Biochemist: The target is elongation factor Tu from Capnocytophaga, possibly a single domain of it: MRINANLFLYKEGRKTPFSNGYRPLFSINGKNYSGEIHLKDRNYLSPGEKSIVKIVFFHDYLELQVGEILYFSEDTRIILGEIEVLEID

The starting antibody Fv, numbered sequentially along each chain, is: VH: QVQLLQSGAELVRPGSSVKISCKASGYTFTSYIMHWVKQRPGQGLEWIGQIIPKYGNTHYNGNFRDKATLTADKSSSTAYMHLSSLTSEDSAVYFCARLISFGESKEYWGQGTLVTVSA VL: DIQMTQSPASLSVSVGETVTITCRASENVQFFLIWYQQKQGKSPQLLVYAIYRLGDGVPSRFSGSGSGTQYSLKINSLQSEDFGSYYCQHMSSYPYTFGAGTKLEIK

Computed backbone of the complex, before any changes:
């Protein structure tokens, strides 16, 4: 399943930038799903930055809506940032 | 300056209906989800549902599915909630709210509309 | 529906004390946990979202914590303006339910 999203990497989230293929966990309906982030027109996204991204989930179907806010983490305990769903492919 | 201005208090009879308005200003009305919340006198908060003004699609708390109807008028930047078949259980303050949104650490709530259902 | 069990229902405390209000969810709500303050006759005001992120302009004496099904709001060195009602809410899945509230009163 693929989506276009606004992504905000919190300034206090990661200590370092991330690059294409970054695969954090997204919290969706009480479960955590790995999604692979693909950057547009840049090689890295730094803490405190926002960008429109494509996210590829391994699951074929997730219950998502345009405008929905999701949080992502690496450990399910510390939030690294948030996304807003813009478009579902 | 973001503002949500609700219509005035309503005194209505059982079995009737009421339509509450929530006029948004200071932001792009169609870019944000509008929520509605009920608070009975001296009691807690209850989420009624939401509307996405751009598309008009809604989600309701099941307790309100046969009670509340949410609509939005994009041209006037106004959200509406219609309450039908009123009983004393519907006597409450009703709020519209723009809850937490992407990239923001702030919410905006209307001032509340008192609905009193009295014989 | 996810139920939010909030405790205590009320609390009588003095200025300068530290208080903790708890909220237990019937299911894991992950990061979709919010705290509100409401003054008598006023609309709710955002305090904390995403478990521990402070709303704009919220004093640092407020803090949120928790994971899984257990969440807490802590108020350090309570001020006179902190008296009122407090509510947790989840936004993990529909419907977005609130806790029953905690009334914080001056002793």
């Amino acid at each position: 399943m693929r989506i276009n999203a606004n992504l905000f990497l919190y300034k206090e989230g990661r200590k370092t930038p991330f690059s294409n293929g970054y695969r954090p966990l997204f919290s969706i309906n009480g479960k955590n799903y790995s999604g692979e982030i693909h950057l547009k027109d840049r090689n890295y996204l730094s803490p405190g930055e926002k960008s429109i991204v494509k996210i590829v989930f391994f699951h074929d179907y997730l219950e998502l809506q345009v405008g929905e806010i999701l949080y992502f983490s690496e450990d399910t305990r510390i939030i690294l940032g948030e996304i807003e769903v813009l478009e579902i492919d | 300056q973001v503002q949500l201005l609700q219509s005035g208090a309503e005194l209505v009879r059982p079995g009737s209906s009421v339509k509450i308005s929530c006029k948004a200003s200071g932001y792009t009305f169609t870019s944000y989800i509008m929520h509605w919340v009920k608070q009975r006198p001296g009691q807690g908060l209850e989420w009624i549902g939401q509307i996405i003004p751009k598309y008009g699609n809604t989600h309701y708390n099941g307790n309100f599915r046969d009670k509340a109807t949410l609509t939005a008028d994009k041209s006037s930047s106004t959200a509406y909630m219609h309450l039908s078949s009123l009983t004393s259980e519907d006597s409450a303050v009703y709020f519209c709210a723009r809850l937490i949104s992407f990239g923001e650490s702030k919410e905006y709530w209307g001032q509340g509309t008192l609905v009193t259902v009295s014989a | 529906d996810i139920q939010m069990t909030q405790s205590p229902a009320s609390l009588s405390v003095s200025v300068g004390e530290t208080v903790t209000i708890t909220c237990r969810a019937s299911e894991n709500v992950q990061f979709f946990l919010i705290w509100y303050q409401q003054k008598q006759g006023k609309s709710p005001q955002l305090l904390v979202y995403a478990i521990y992120r402070l709303g704009d302009g919220v004093p640092s004496r407020f803090s949120g914590s928790g994971s899984g099904t257990q969440y807490s709001l802590k108020i350090n060195s309570l001020q006179s303006e902190d008296f009122g009602s407090y509510y947790c809410q989840h936004m993990s899945s529909y419907p977005y339910t609130f806790g029953a509230g905690t009334k914080l009163e001056i002793k």

Structural biologist: Every structure and effect on binding here is computed rather than measured.

Biochemist: VL Gln30, in CDR-L1, rests against the target's Ser27 and Gly30 and hydrogen-bonds to its Asn32. Any binding penalty from Q30Y?

Structural biologist: Yes, a large predicted penalty, and no dependable binding arrangement emerges. A rigid ring probably cannot reproduce the flexible amide's fit and hydrogen bond.

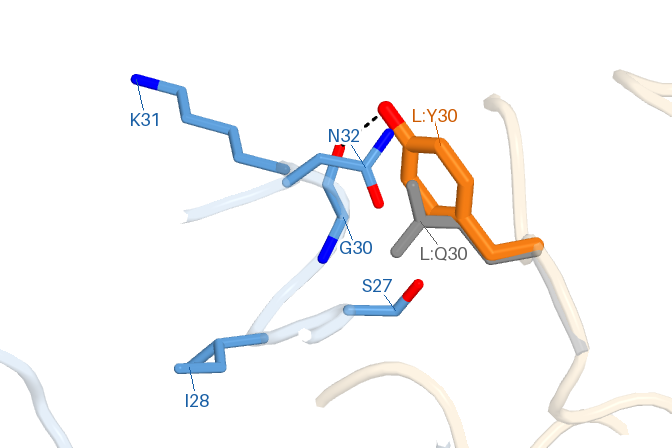
VL Q30Y near target Ser27, Gly30 and Asn32, with the old side chain gray, the new one orange and target residues blue. Here and below, any dashes link polar atoms that lie close in one sampled model; a bond that most other predictions lack is treated as absent in the text.

Biochemist: VL Ser93, in CDR-L3, grazes target Asn29. What is the expected effect of S93K?

Structural biologist: It is expected to diminish binding sharply, leaving the complex ill-defined. So faint a contact doesn't explain that, though lysine may be too long here.

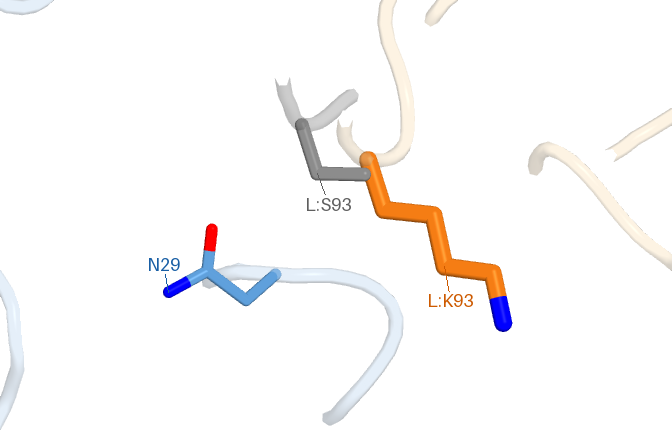
VL S93K beside target Asn29.

Biochemist: VL Phe32 lies against target Ser27, Leu70 and Tyr71. VL Arg53, in CDR-L2, contacts target Tyr10 and forms a salt bridge with Glu12. Is binding enhanced by F32L with R53K?

Structural biologist: No, predicted binding is greatly diminished, and the docking becomes uncertain. Leucine gives up a flat aromatic face and lysine the broad guanidinium group; either could matter.

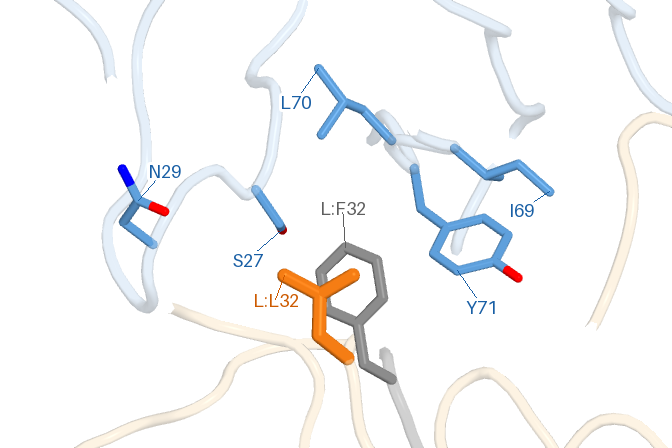
VL F32L with target Ser27, Leu70 and Tyr71.

Biochemist: VL Asn28 brushes target Gly30, VL Phe31 sits against Tyr71, Thr76, Arg77 and Ile79, and the framework's VL Tyr49 skims Tyr71. Are N28F, F31Y and Y49D together expected to increase affinity?

Structural biologist: No, a large decrease is expected, without a credible complex. A hydroxyl or charge beside largely nonpolar packing may be costly, but the three substitutions can't be separated.

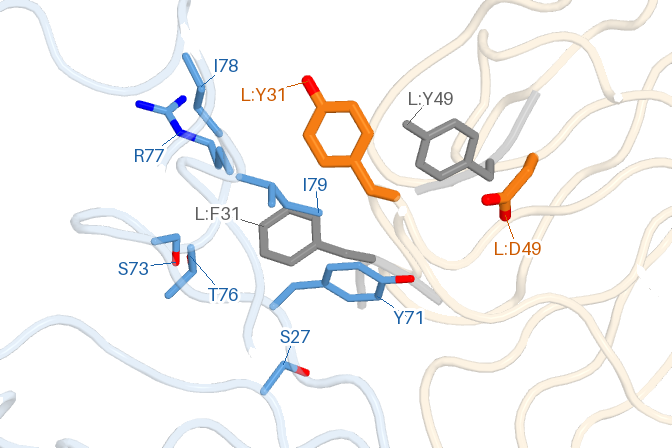
VL F31Y and Y49D near target Tyr71, Thr76, Arg77 and Ile79.

Biochemist: VH Phe102, in CDR-H3, nestles among target Asn6, Leu7, Phe8, Ile69, Glu82, Ile83 and Glu84. VL Tyr52 contacts target Ile79 and hydrogen-bonds to its backbone. Any penalty from VH F102P plus VL Y52S and Q30N, at the glutamine bonded to target Asn32?

Structural biologist: Yes, a heavy predicted one, and the Fv has no reliable placement. All three side chains shrink, so several contacts probably go at once.

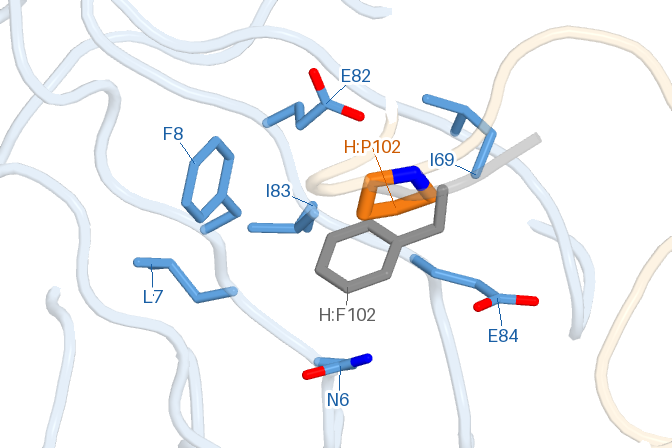
VH F102P among target Asn6, Phe8, Ile69 and Glu82.

Biochemist: What is expected from VH F102S with VL F31L, replacing the rings against target Phe8 and Tyr71, respectively?

Structural biologist: Much weaker predicted binding, with the binding mode unresolved. Both smaller residues plausibly leave packing gaps, though their shares are unknown.

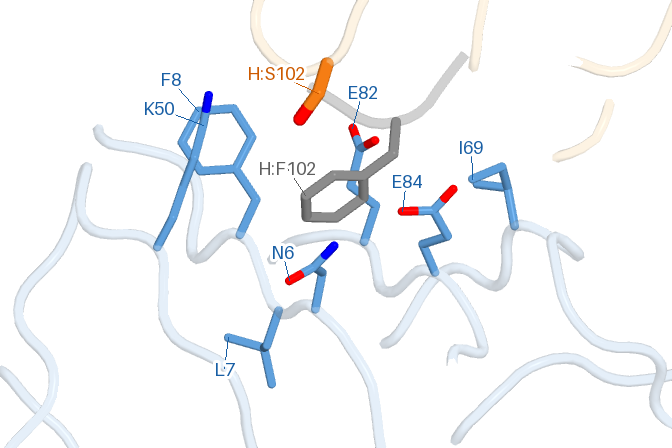
VH F102S, laid onto the parent's pose, near target Phe8, Ile69 and Glu82.

Biochemist: VH Ser101 lightly touches target Glu82, and VL Phe32 meets Ser27, Leu70 and Tyr71. Is binding enhanced by VH S101G with VL F32Y?

Structural biologist: Yes, it is predicted to be enhanced, and this becomes the parent sequence. VL Tyr32 keeps the packing and adds hydrogen bonds to the backbone of target Ser27 and Tyr71. VH Gly101 only grazes target Ile69 and Glu82, while VH Tyr55 gains contact with Val66. The new bonds are a plausible cause, though not isolated.

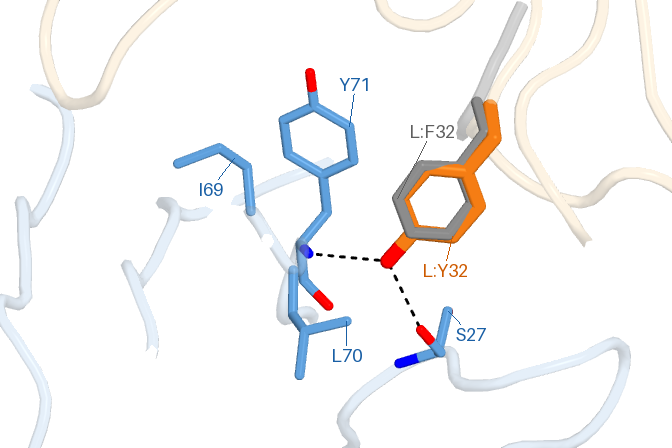
VL F32Y with target Ser27, Leu70 and Tyr71.

Biochemist: VL Tyr52 bonds to the backbone of target Ile79, and VL Ser92 brushes Asn29 and Gly30. Are Y52F and S92H expected to increase affinity?

Structural biologist: No, a steep decrease is expected, and the complex is poorly determined. Phenylalanine lacks the hydrogen-bonding hydroxyl, and histidine may crowd the target's loop.

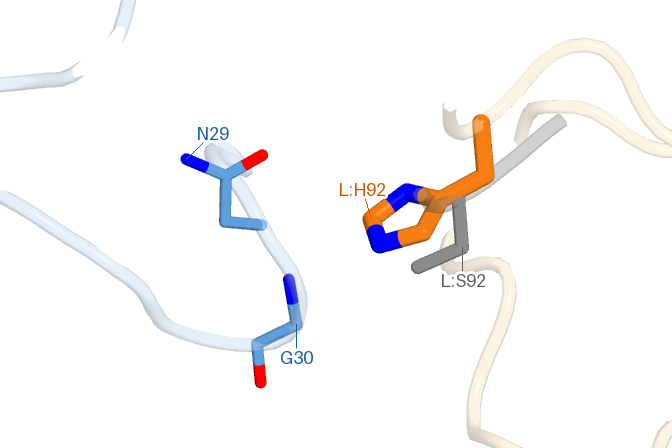
VL S92H beside target Asn29 and Gly30.

Biochemist: VH Gly103 makes a backbone hydrogen bond to target Glu82, and VL Tyr49 skims Tyr71. Any penalty from VH G103D with VL Y49T?

Structural biologist: Yes, a severe predicted penalty, with no convincing fit. Aspartate could repel target Glu82 or strain the loop, and the threonine may also contribute.

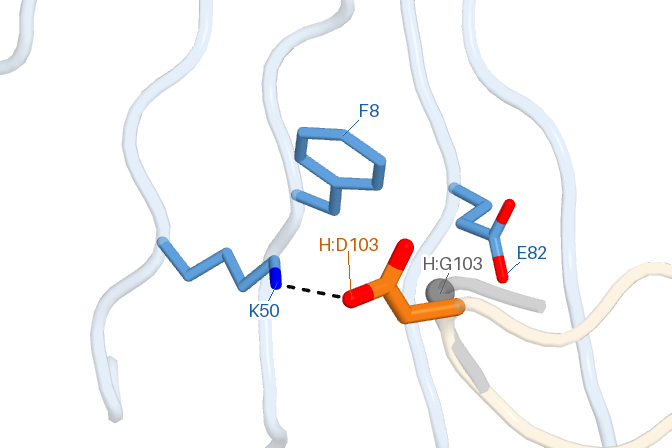
VH G103D near target Phe8, Lys50 and Glu82.

Biochemist: VH Gly101 makes only glancing contact with target Ile69 and Glu82. What is the expected effect of G101L?

Structural biologist: It is expected to diminish binding greatly, and no trustworthy orientation remains. Serine and glycine both fit, so leucine is probably too bulky beside VH Phe102.

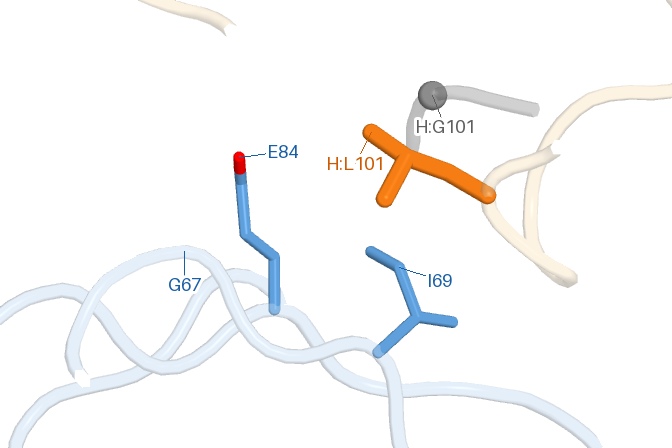
VH G101L, laid onto the parent's pose, near target Gly67, Ile69 and Glu84.

Biochemist: VH Ile52, in CDR-H2, leans on target Gln65. Is binding enhanced by I52Y?

Structural biologist: Yes, in the prediction, and the substitution is kept. VH Tyr52 lies against target Val66 instead, where its broad ring probably offers better nonpolar packing.

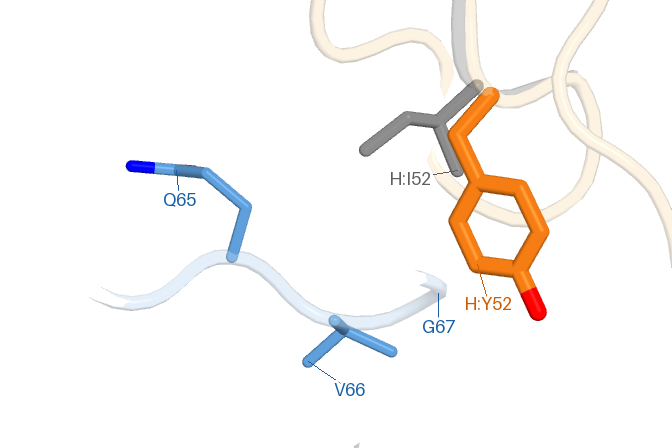
VH I52Y with target Gln65, Val66 and Gly67.

Biochemist: That tyrosine covers target Val66, while VL Phe31 contacts Tyr71, Ser73, Thr76, Arg77 and Ile79. Are VH Y52F and VL F31L expected to increase affinity?

Structural biologist: No, a large decrease is expected, and the docking is again unreliable. VL F31L appears in two much poorer variants, which makes it suspect, but it is never tested alone.

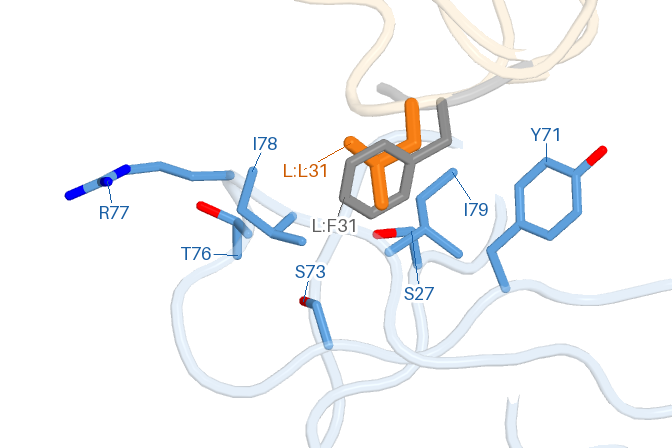
VL F31L among target Tyr71, Ser73, Thr76, Arg77 and Ile79.

Biochemist: VH Ile33, in CDR-H1, just reaches target Gly67, and VL Ser92 brushes Asn29 and Gly30. Any penalty from VH I33K with VL S92N?

Structural biologist: None; it's a predicted bonus, and both join the parent sequence. VH Lys33 settles against target Gly67. VL Asn92 rests on target Asn29 and hydrogen-bonds to the Gly30 backbone. Longer reach seems to firm up both marginal contacts, so either may help.

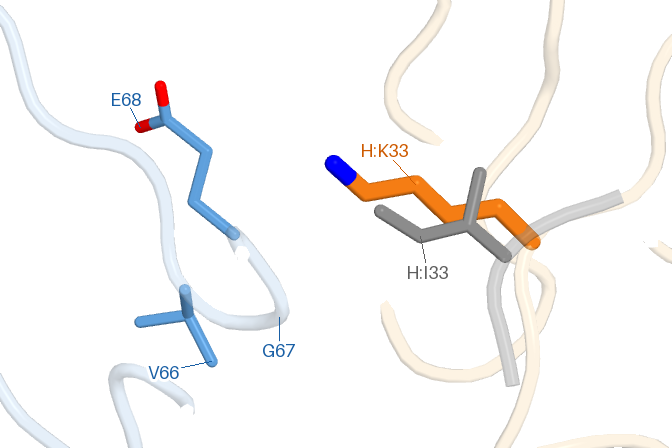
VH I33K near target Val66, Gly67 and Glu68.

Biochemist: In VH, Asn57 grazes target Gln65, Gly101 grazes Ile69 and Glu82, and Glu107 has no lasting target contact. What is the expected effect of N57T, G101S and E107D?

Structural biologist: They are expected to enhance binding, and all carry forward. VH Thr57 and Asp107 make no consistent target contact, and the restored Ser101 touches as lightly as glycine. VL Gln30 gains a hydrogen bond to the backbone of target Ile28, but the substituted residues' own contacts don't explain the gain.

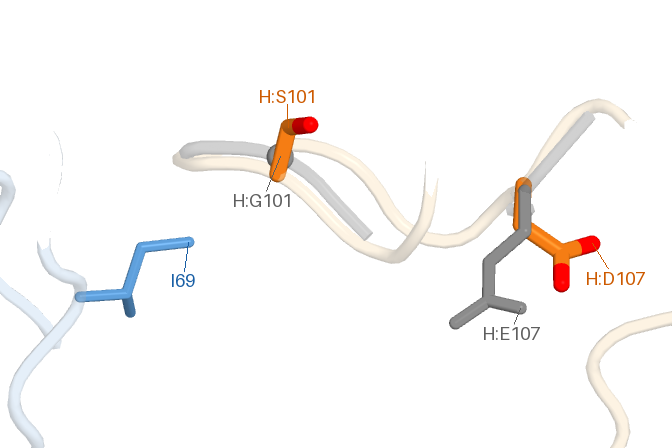
VH G101S and E107D with target Ile69.

Biochemist: VH Tyr55 lies on target Val66, VL Phe31 spans Ser27, Tyr71 and the Thr76 loop, and VL Tyr32 packs and hydrogen-bonds at Ser27 and Tyr71. Is binding enhanced by VH Y55K with VL F31Q and Y32R?

Structural biologist: No, predicted binding is much diminished. VH Lys55 loses hold of the target, VL Gln31 keeps only Tyr71 and Ile79, and VL Arg32 meets Ile69 and Tyr71 without the backbone bonds. VL Gln30 also sheds contacts. Flexible polar chains seem poor replacements for these rings, taken together.

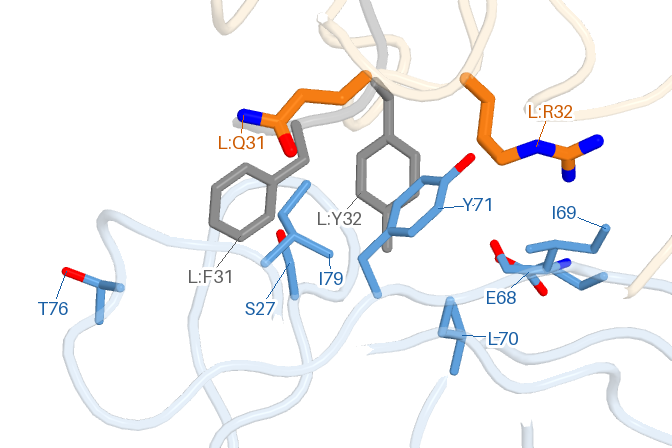
VL F31Q and Y32R near target Ser27, Ile69, Tyr71 and Ile79.

Biochemist: VH Gly103 bonds through its backbone to target Glu82, and VL Asn92 engages Asn29 and Gly30. Are VH G103E and VL N92S expected to increase affinity?

Structural biologist: No, a large decrease is expected, with no well-defined complex. Serine at VL 92 is compatible with docking in earlier parents, so I suspect the acid beside target Glu82, without proof.

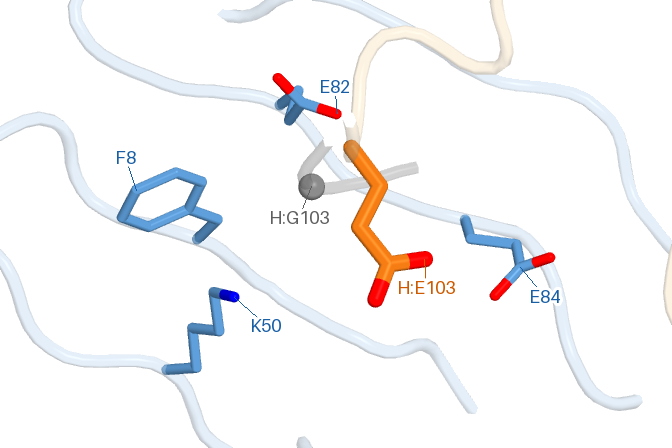
VH G103E, laid onto the parent's pose, near target Lys50, Glu82 and Glu84.

Biochemist: VH Tyr52 covers target Val66, VL Tyr32 bonds to the Ser27 and Tyr71 backbone, and VL Asn92 to that of Gly30. Any penalty from reverting them with VH Y52I, VL Y32F and VL N92S?

Structural biologist: Yes, a large predicted penalty. VH Ile52 and VL Ser92 have no persistent target contact, and VL Phe32 retains only packing with Leu70 and Tyr71. VH Lys33 and Tyr55 disengage too, and VL Gln30 loses its bond to target Ile28, suggesting that these contacts support one another.

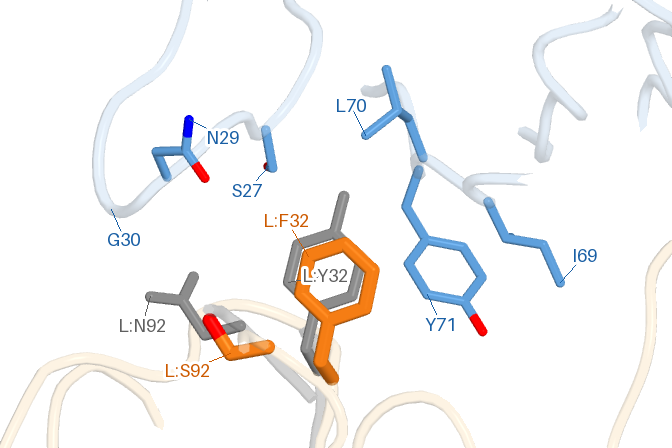
VL Y32F and N92S near target Ser27, Asn29, Gly30 and Tyr71.

Biochemist: VH Phe102 still sits between the target's Asn6–Phe8 and Glu82–Glu84 strands, against Ile69. What is the expected effect of F102V?

Structural biologist: It is expected to diminish binding drastically, leaving the Fv's position in doubt. Valine is hydrophobic too, so the ring's size and shape probably matter, consistent with the proline and serine variants.

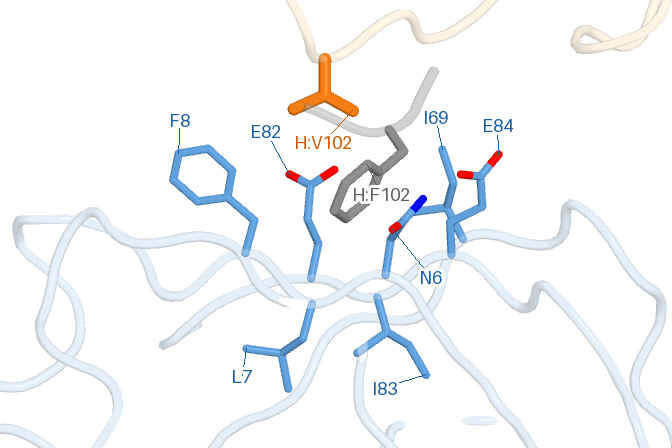
VH F102V, laid onto the parent's pose, among target Asn6, Phe8, Ile69 and Glu82.

Biochemist: Which design is best overall?

Structural biologist: The current parent sequence, with VH I33K, I52Y, N57T and E107D and VL F32Y and S92N. It has a confidently modelled interface and far better predicted binding than the start: VH: QVQLLQSGAELVRPGSSVKISCKASGYTFTSYKMHWVKQRPGQGLEWIGQIYPKYGTTHYNGNFRDKATLTADKSSSTAYMHLSSLTSEDSAVYFCARLISFGESKDYWGQGTLVTVSA VL: DIQMTQSPASLSVSVGETVTITCRASENVQFYLIWYQQKQGKSPQLLVYAIYRLGDGVPSRFSGSGSGTQYSLKINSLQSEDFGSYYCQHMNSYPYTFGAGTKLEIK

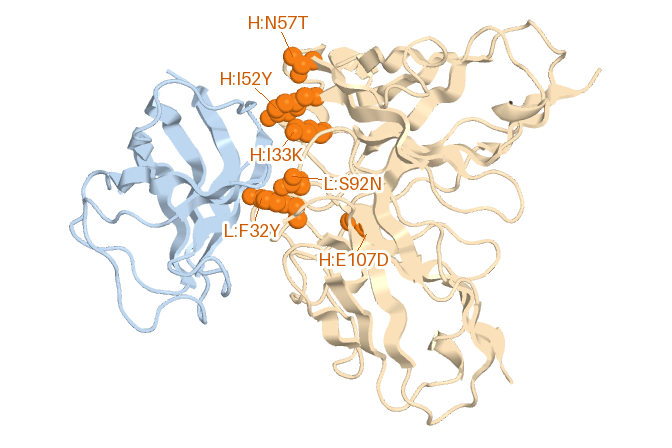
The final complex, with the target pale blue, the binder pale orange and side chains differing from the start as orange spheres.

Biochemist: What does this target want from a binder?

Structural biologist: The predictions favor aromatic packing edged with hydrogen bonds to the target's backbone. In VH, that means Phe102 against target Phe8 and Ile69, flanked by serine or glycine at 101 and glycine at 103. Tyrosines at 52 and 55 cover target Val66, and Lys33 reaches Gly67.

In VL, they favor Phe31 and Tyr32 around target Tyr71, Tyr52 at Ile79, Arg53 at Tyr10, and the amides Gln30 and Asn92 along the target's Ser27–Asn32 stretch.

They disfavor shrinking VH Phe102, leucine at VH 101, tyrosine at VL 30 and lysine at VL 93. Acids at VH 103 and replacements for VL Phe31 or Tyr52 also look unfavorable, though that evidence comes only from combined substitutions.